Mutating an antibody against a thioredoxin family protein

The target was a thioredoxin family protein from Brevibacillus: MEELSRTSIANILDPASSGKAAVFIYTPLCGTCKLAARMLEIVEQMLPGLPLYQVNINAMPELAEKWQVTSVPGLYLVERGVIAEKHFALHSVDFLYQQLKSFF

The starting antibody Fv, numbered sequentially along each of VH and VL, was: VH: EVKLVESGGGLVQPGGSLKLSCATSGFTFSSHSFYWVRQNSEKRLEWVAFILSVGSYTFYADIVKGRFTISRDNAKNTLYLQMSRLKSEDTAMYYCTRYEVLEIDPDDYVPVLADWGQGTLVTVSA VL: DIQMTQTTSSLSASLGDRVTISCRASQDVLDLVNWYQQKPDGTVKLLIFYTDFLHSGVPSRFSGSGSGTDYSLTISNLEQEDIATYFCQQVDYVSPTFGGGTKLEIL

Here is the predicted structure of the unmutated complex.
Amino acid sequence: MEELSRTSIANILDPASSGKAAVFIYTPLCGTCKLAARMLEIVEQMLPGLPLYQVNINAMPELAEKWQVTSVPGLYLVERGVIAEKHFALHSVDFLYQQLKSFF
Amino acid sequence: EVKLVESGGGLVQPGGSLKLSCATSGFTFSSHSFYWVRQNSEKRLEWVAFILSVGSYTFYADIVKGRFTISRDNAKNTLYLQMSRLKSEDTAMYYCTRYEVLEIDPDDYVPVLADWGQGTLVTVSA
Amino acid sequence: DIQMTQTTSSLSASLGDRVTISCRASQDVLDLVNWYQQKPDGTVKLLIFYTDFLHSGVPSRFSGSGSGTDYSLTISNLEQEDIATYFCQQVDYVSPTFGGGTKLEIL
């Protein structure tokens, strides 16, 4: 998964220019975040070419404020700068595959 | 009661083939993912193959890639492992295991190997 | 991959004793450790998940602890049914790895 830069996030948040994107929110030293990241890496191999990003929320507190992030891990599905879906129960590759496949 | 029963093990010569089966009951088979895990004579456990509940996606340990095939028949509630080009290092007790996730906090889950069969012995010897 | 090492391969204790079984990971595993019991007949059961969560139906005399690279399973007030081999497992999606096991015998 590509780490989300401030330039890339500006494009994702822009309602006029952005399509669909998925953003995985994590922190370092989080066991369940490590698992979720591993699951999403597998889904990325199953669905190549998805605009799937990750962000260490400690390094981007402005996003935490804008999206009201209160827990990790989390998967945010964004369409034209608006959060369409939030997923916190990241319990299996099967689940994540279904959600990402149907959204994109 | 969750039940998994392996069968199809036996004695085979190097280069031979076997097909293992895992018959299941007591849960909705089609909604679960499964591993094959093996235990050698030194009692070491290692995963062999993994199959998802959806999409027929399969994963293999490097040491068995190209030789083993995991498959499932949801109509028969049965998991399979087709083993080909068997080697002496494939000698082991083979278990099927049911993959589960358990909640540790609200919306926070950890995978486990929740249920195991009794195993079926595969011996590869000249 | 992550290696899980159980340096004690066998252990003897008396009924009612408290024993601790150790497991060391080759790198920090962020509490992603499960414990399994294998009875002499080969039956395997989950005991502990995510370091210290007790699986449903497991007696409260079993407990887990640890962090970083060092993890342990403790059995207090040993009972005859606790004769088994105990395995730690690091949690990874797809590629779990296991310790070599610790066989517990009761004198």

All structures and binding changes described here were computational predictions, not experimental observations.

The first mutant combined VH Y99V and VL D92I. The tyrosine had only grazed target M39 and H91, while the aspartate had formed a salt bridge with target R38. Predicted binding was far weaker than for the starting design, which remained the current lead. No reliable pose emerged. Isoleucine cannot pair with arginine's charge, a plausible cause, although VH Y99V may also have contributed.

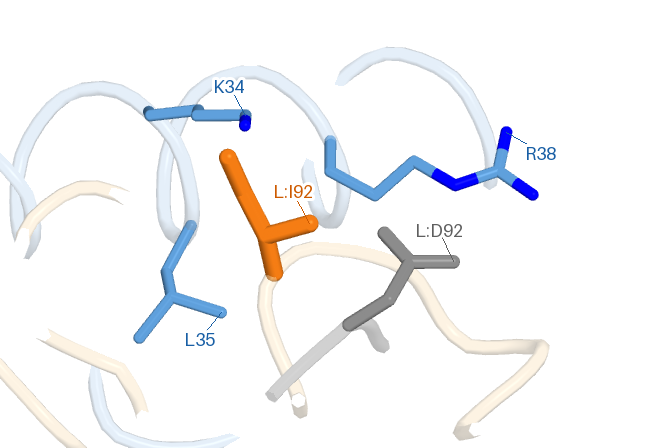
VL D92I overlaid on the earlier pose near target K34, L35 and R38, with the old side chain gray, the new one orange and target residues blue. Here and below, any dashes link polar atoms that lie close in one sampled model; the description keeps to bonds found in a majority of the models.

VH P111S and VL L32R changed two residues that rested against target L35, the leucine also touching target G31. The pair was expected to hurt binding severely, and the antibody could not be placed with confidence. Polar and charged groups probably suited this hydrophobic spot poorly.

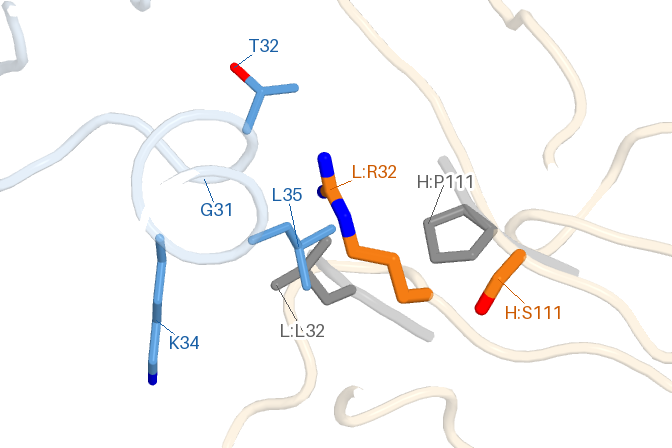
VL L32R and VH P111S beside target G31, T32, K34 and L35.

VH G55E added a side chain at a CDR-H2 position with no steady target contact. This mutant was predicted to bind better and became the current lead. The glutamate packed against target Y97, hydrogen-bonded to it and formed a salt bridge with target K101. Reaching a complementary charge apparently outweighed the loss of a hydrogen bond from VH S33 to target D94.

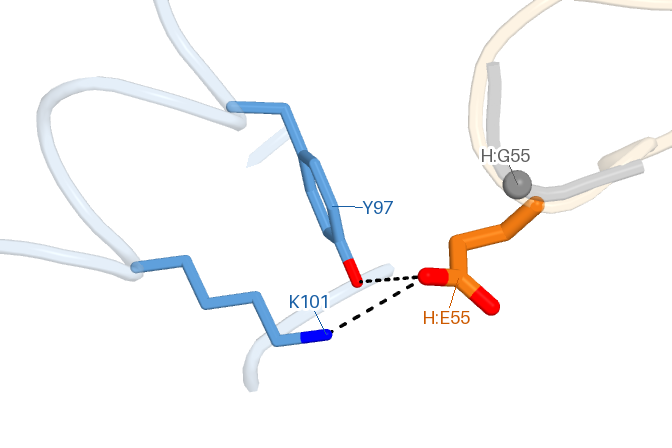
VH G55E with target Y97 and K101.

In the same loop, VH L52N replaced a leucine lying against target M46 and V93, and VH S53A replaced a serine hydrogen-bonded to target D94. Together they were predicted to diminish binding greatly. With no trustworthy pose, the cause could have been lost hydrophobic packing, the missing hydroxyl or both.

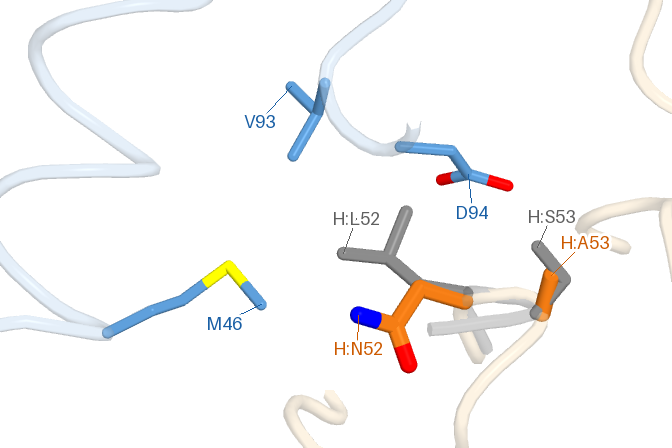
VH L52N and VH S53A overlaid on the earlier pose near target M46, V93 and D94.

VH D107E came with VL D92G. The VH aspartate had touched target F88 and A89, and the VL aspartate had paired with target R38. Predicted binding was much weaker, and the pose was uncertain. Because the VH mutation preserved its charge, the missing VL salt bridge was the likelier explanation, though it was not tested alone.

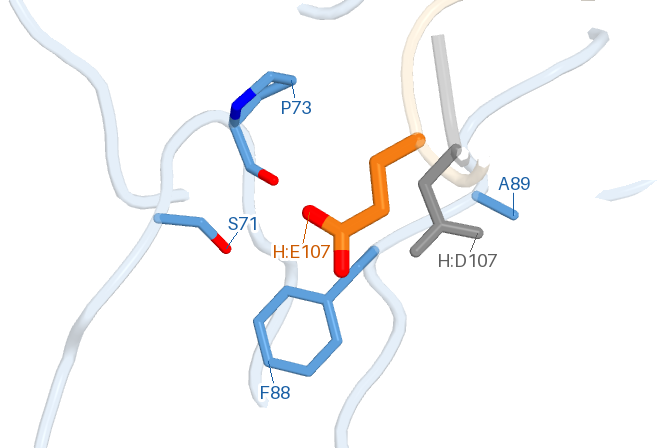
VH D107E overlaid on the earlier pose near target S71, P73, F88 and A89.

VH E55G removed the glutamate contacting target Y97 and K101, while VL Y93S replaced a CDR-L3 tyrosine that packed against target M39, I42 and V93 and hydrogen-bonded to the V93 backbone. The mutant was predicted to bind far worse and had no dependable pose. The starting design had managed with that glycine, which suggested that a small polar serine facing the hydrophobic patch added to the damage.

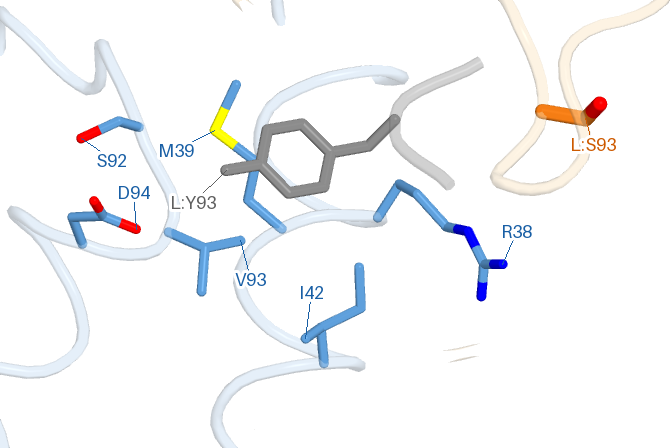
VL Y93S overlaid on the earlier pose near target M39, I42 and V93.

In CDR-H3, VH V101H changed a valine touching target H91, and VH D108H changed an aspartate that packed against and hydrogen-bonded to target T32. The combination was predicted to boost binding, so both histidines joined the current lead. VH H101 kept the packing and added a hydrogen bond to target H91. VH H108 still touched target T32 but now bonded to the backbone of target V72. Histidine's ability to both pack and hydrogen-bond may have helped at either site.

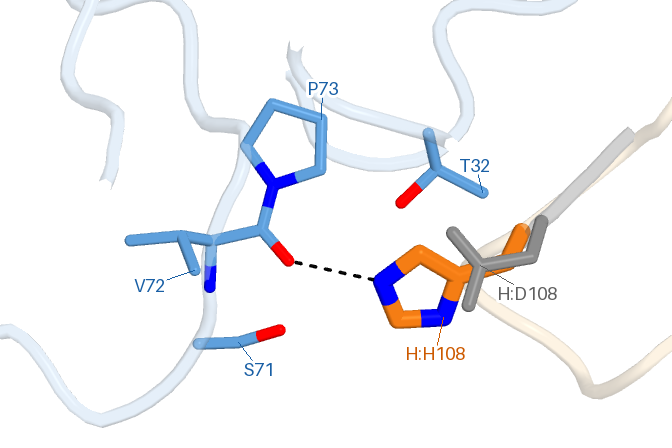
VH D108H with target T32, S71, V72 and P73.

VH H108N then exchanged the histidine contacting target T32 and the V72 backbone for asparagine. Predicted binding was weaker. The asparagine packed against and hydrogen-bonded to target T32 but missed V72, suggesting that the backbone bond was useful here. Contacts also lapsed elsewhere, including the hydrogen bond from VH H101 to target H91.

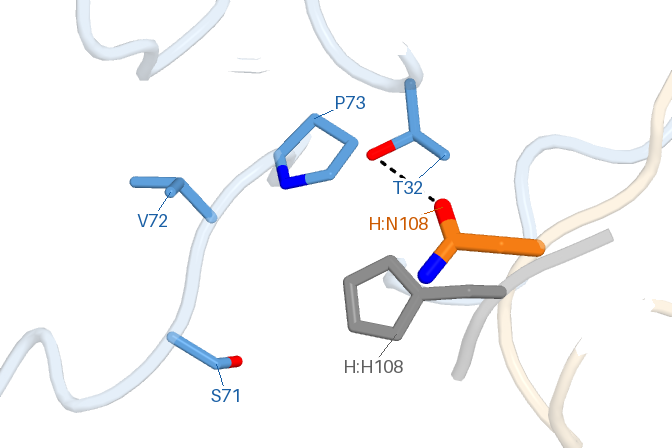
VH H108N with target T32, S71, V72 and P73.

VH F59W enlarged a CDR-H2 ring that sat against target I42. It was expected to hurt binding. Tryptophan reached target M46 as well as I42, but hydrogen bonds from VH E55 to target Y97 and from VH H101 to target H91 disappeared. The extra bulk may have shifted the fit across the interface.

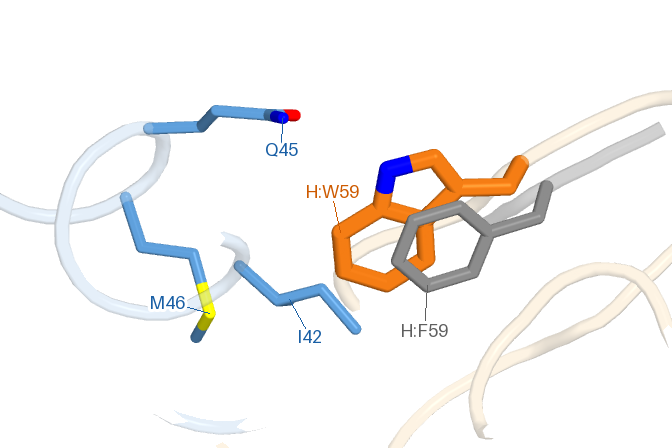
VH F59W beside target I42, Q45 and M46.

VL L32F and VL D92T replaced the leucine touching target G31 and L35 and the aspartate paired with target R38. Predicted binding was far weaker, with no reliable pose. The larger ring may have crowded the target helix, and threonine could not supply the salt bridge.

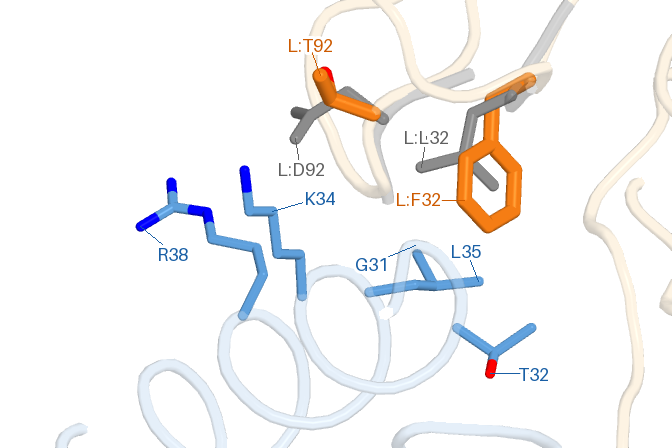
VL L32F and VL D92T near target G31, K34, L35 and R38.

VH S33Q altered a CDR-H1 serine that, in the current lead, again hydrogen-bonded to target D94, and VH L52F altered the leucine against target M46 and V93. This mutant was predicted to bind worse. Both new residues kept those contacts, and phenylalanine added target I42, so the local contacts did not explain the decline. Elsewhere, VH H101 lost its hydrogen bond and VH Y109 left target A89, perhaps through a shift to accommodate the larger side chains.

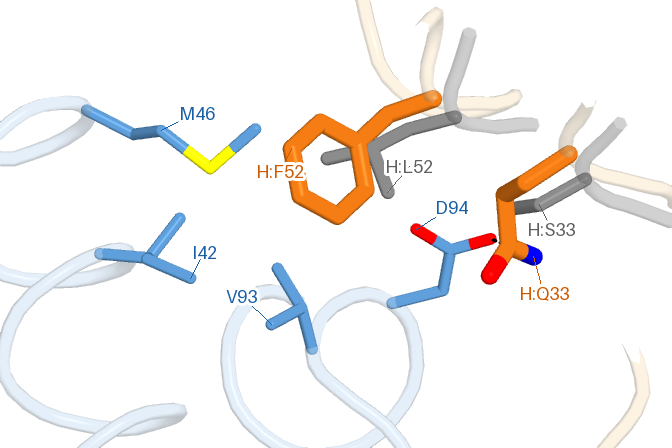
VH L52F and VH S33Q with target I42, M46, V93 and D94.

VH L52D put a charge in place of the same leucine, while VL V91N replaced a valine resting on target L35. The pair was predicted to diminish binding sharply and left the pose unresolved. Both mutations pointed polar groups at hydrophobic surfaces, where shedding water was probably costly.

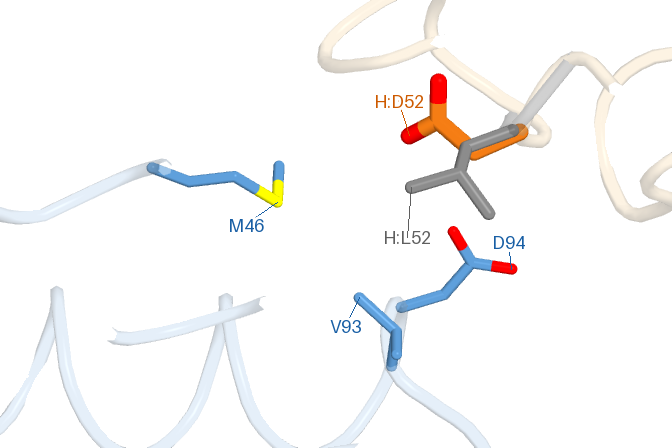
VH L52D overlaid on the earlier pose near target M46, V93 and D94.

VH L52S changed only the leucine against target M46 and V93. It was predicted to bind much worse. Serine merely brushed target D94, and VH H101 and VL Y93 lost their hydrogen bonds. New contacts from VH Y57 to target I42 and Q45 did not compensate, implying that the leucine's packing helped anchor the interface.

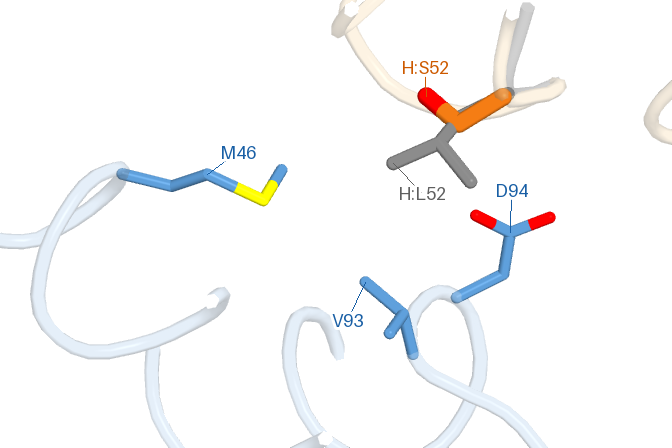
VH L52S near target M46, V93 and D94.

VH D107G removed a side chain that lay against target F88. The mutation was expected to hurt binding. Glycine only skimmed target F88, A89 and L90, so reduced packing or a floppier CDR-H3 may have been responsible.

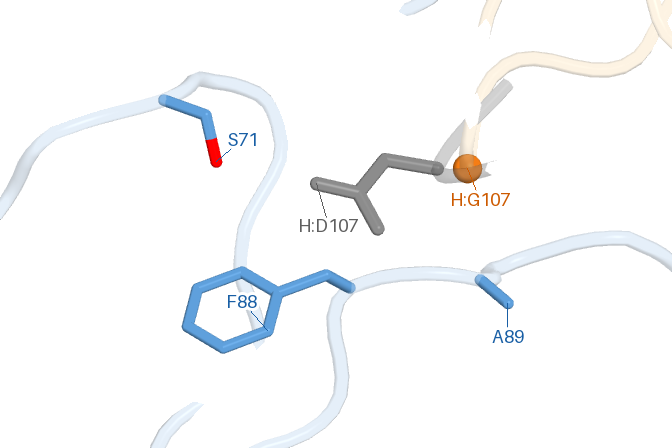
VH D107G beside target S71, F88 and A89.

VH Y109G removed a ring touching target A89 and H91. Predicted binding was essentially unchanged, and the current lead kept its tyrosine. Glycine made little contact and VL V94 left target I42, but VH V110 settled against target L35, possibly offsetting the losses.

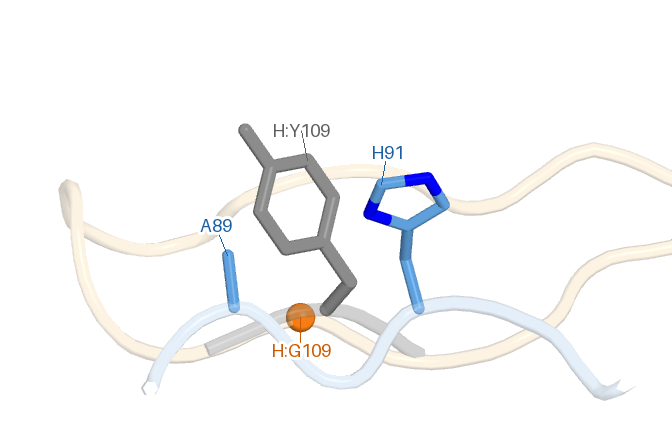
VH Y109G with target A89 and H91.

VH D107Y replaced the aspartate against target F88, and VL Y93P replaced the tyrosine contacting target M39, I42 and V93. Predicted binding was stronger, and both mutations entered the current lead. VH Y107 rested on target A89, while VL P93 fitted against target L35, R38, M39 and I42. VH H101 moved from target H91 to S92, and VH H108 lost its bond to target V72. Proline's compact nonpolar ring may have suited the helix face better than tyrosine or serine, but neither mutation was tested alone.

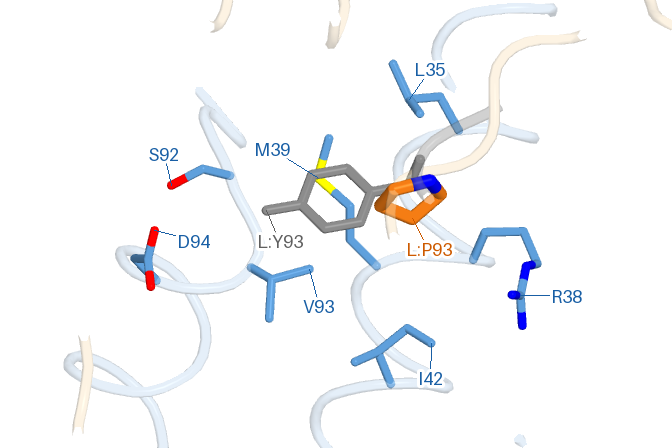
VL Y93P with target L35, R38, M39, I42 and V93.

VH H108N was tried again in this background, where the histidine packed against target T32 and P73. The mutant was predicted to bind about as well as the current lead, which kept its histidine. Asparagine still touched target T32, and VH Y107 gained contact with target F88. There was now no backbone bond to target V72 to lose, which may explain the milder effect.

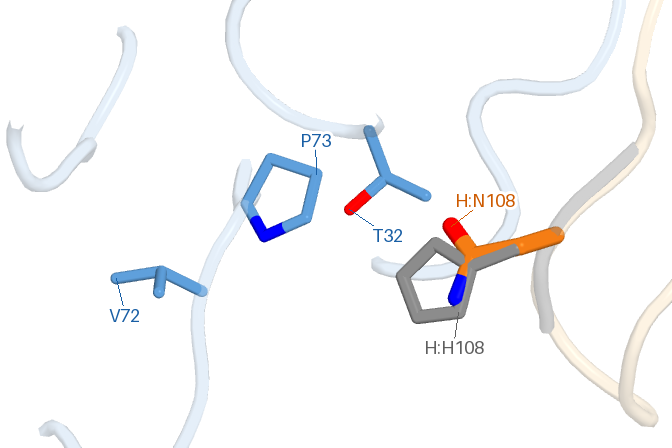
VH H108N beside target T32, V72 and P73.

The best design carried VH G55E, V101H, D107Y and D108H together with VL Y93P. It had a confidently modelled interface and was predicted to bind far better than the starting antibody. Its sequence was: VH: EVKLVESGGGLVQPGGSLKLSCATSGFTFSSHSFYWVRQNSEKRLEWVAFILSVESYTFYADIVKGRFTISRDNAKNTLYLQMSRLKSEDTAMYYCTRYEHLEIDPYHYVPVLADWGQGTLVTVSA VL: DIQMTQTTSSLSASLGDRVTISCRASQDVLDLVNWYQQKPDGTVKLLIFYTDFLHSGVPSRFSGSGSGTDYSLTISNLEQEDIATYFCQQVDPVSPTFGGGTKLEIL

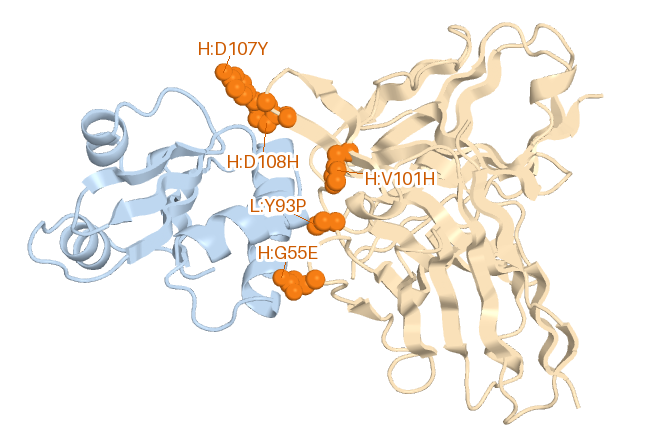
The final complex, with the target pale blue, the antibody pale orange and the side chains that differ from the start as orange spheres.

Overall, the predictions favored well-fitted nonpolar side chains over target L35, M39, I42, M46 and V93. VH L52 was the clearest anchor, accompanied by VH F59 and P111 and VL L32 and P93. Around this patch, they favored acidic residues facing basic ones, VH E55 with target K101 and VL D92 with target R38, although the latter was changed only in double mutants. In CDR-H3, the preferred combination was histidine at VH 101 and 108 and tyrosine at VH 107, while the ring at VH 109 appeared dispensable. The predictions argued against polar or charged replacements on the hydrophobic patch, larger aromatics at VH 59 and possibly VH 52, glycine at VH 107, and loss of the charge at VL 92.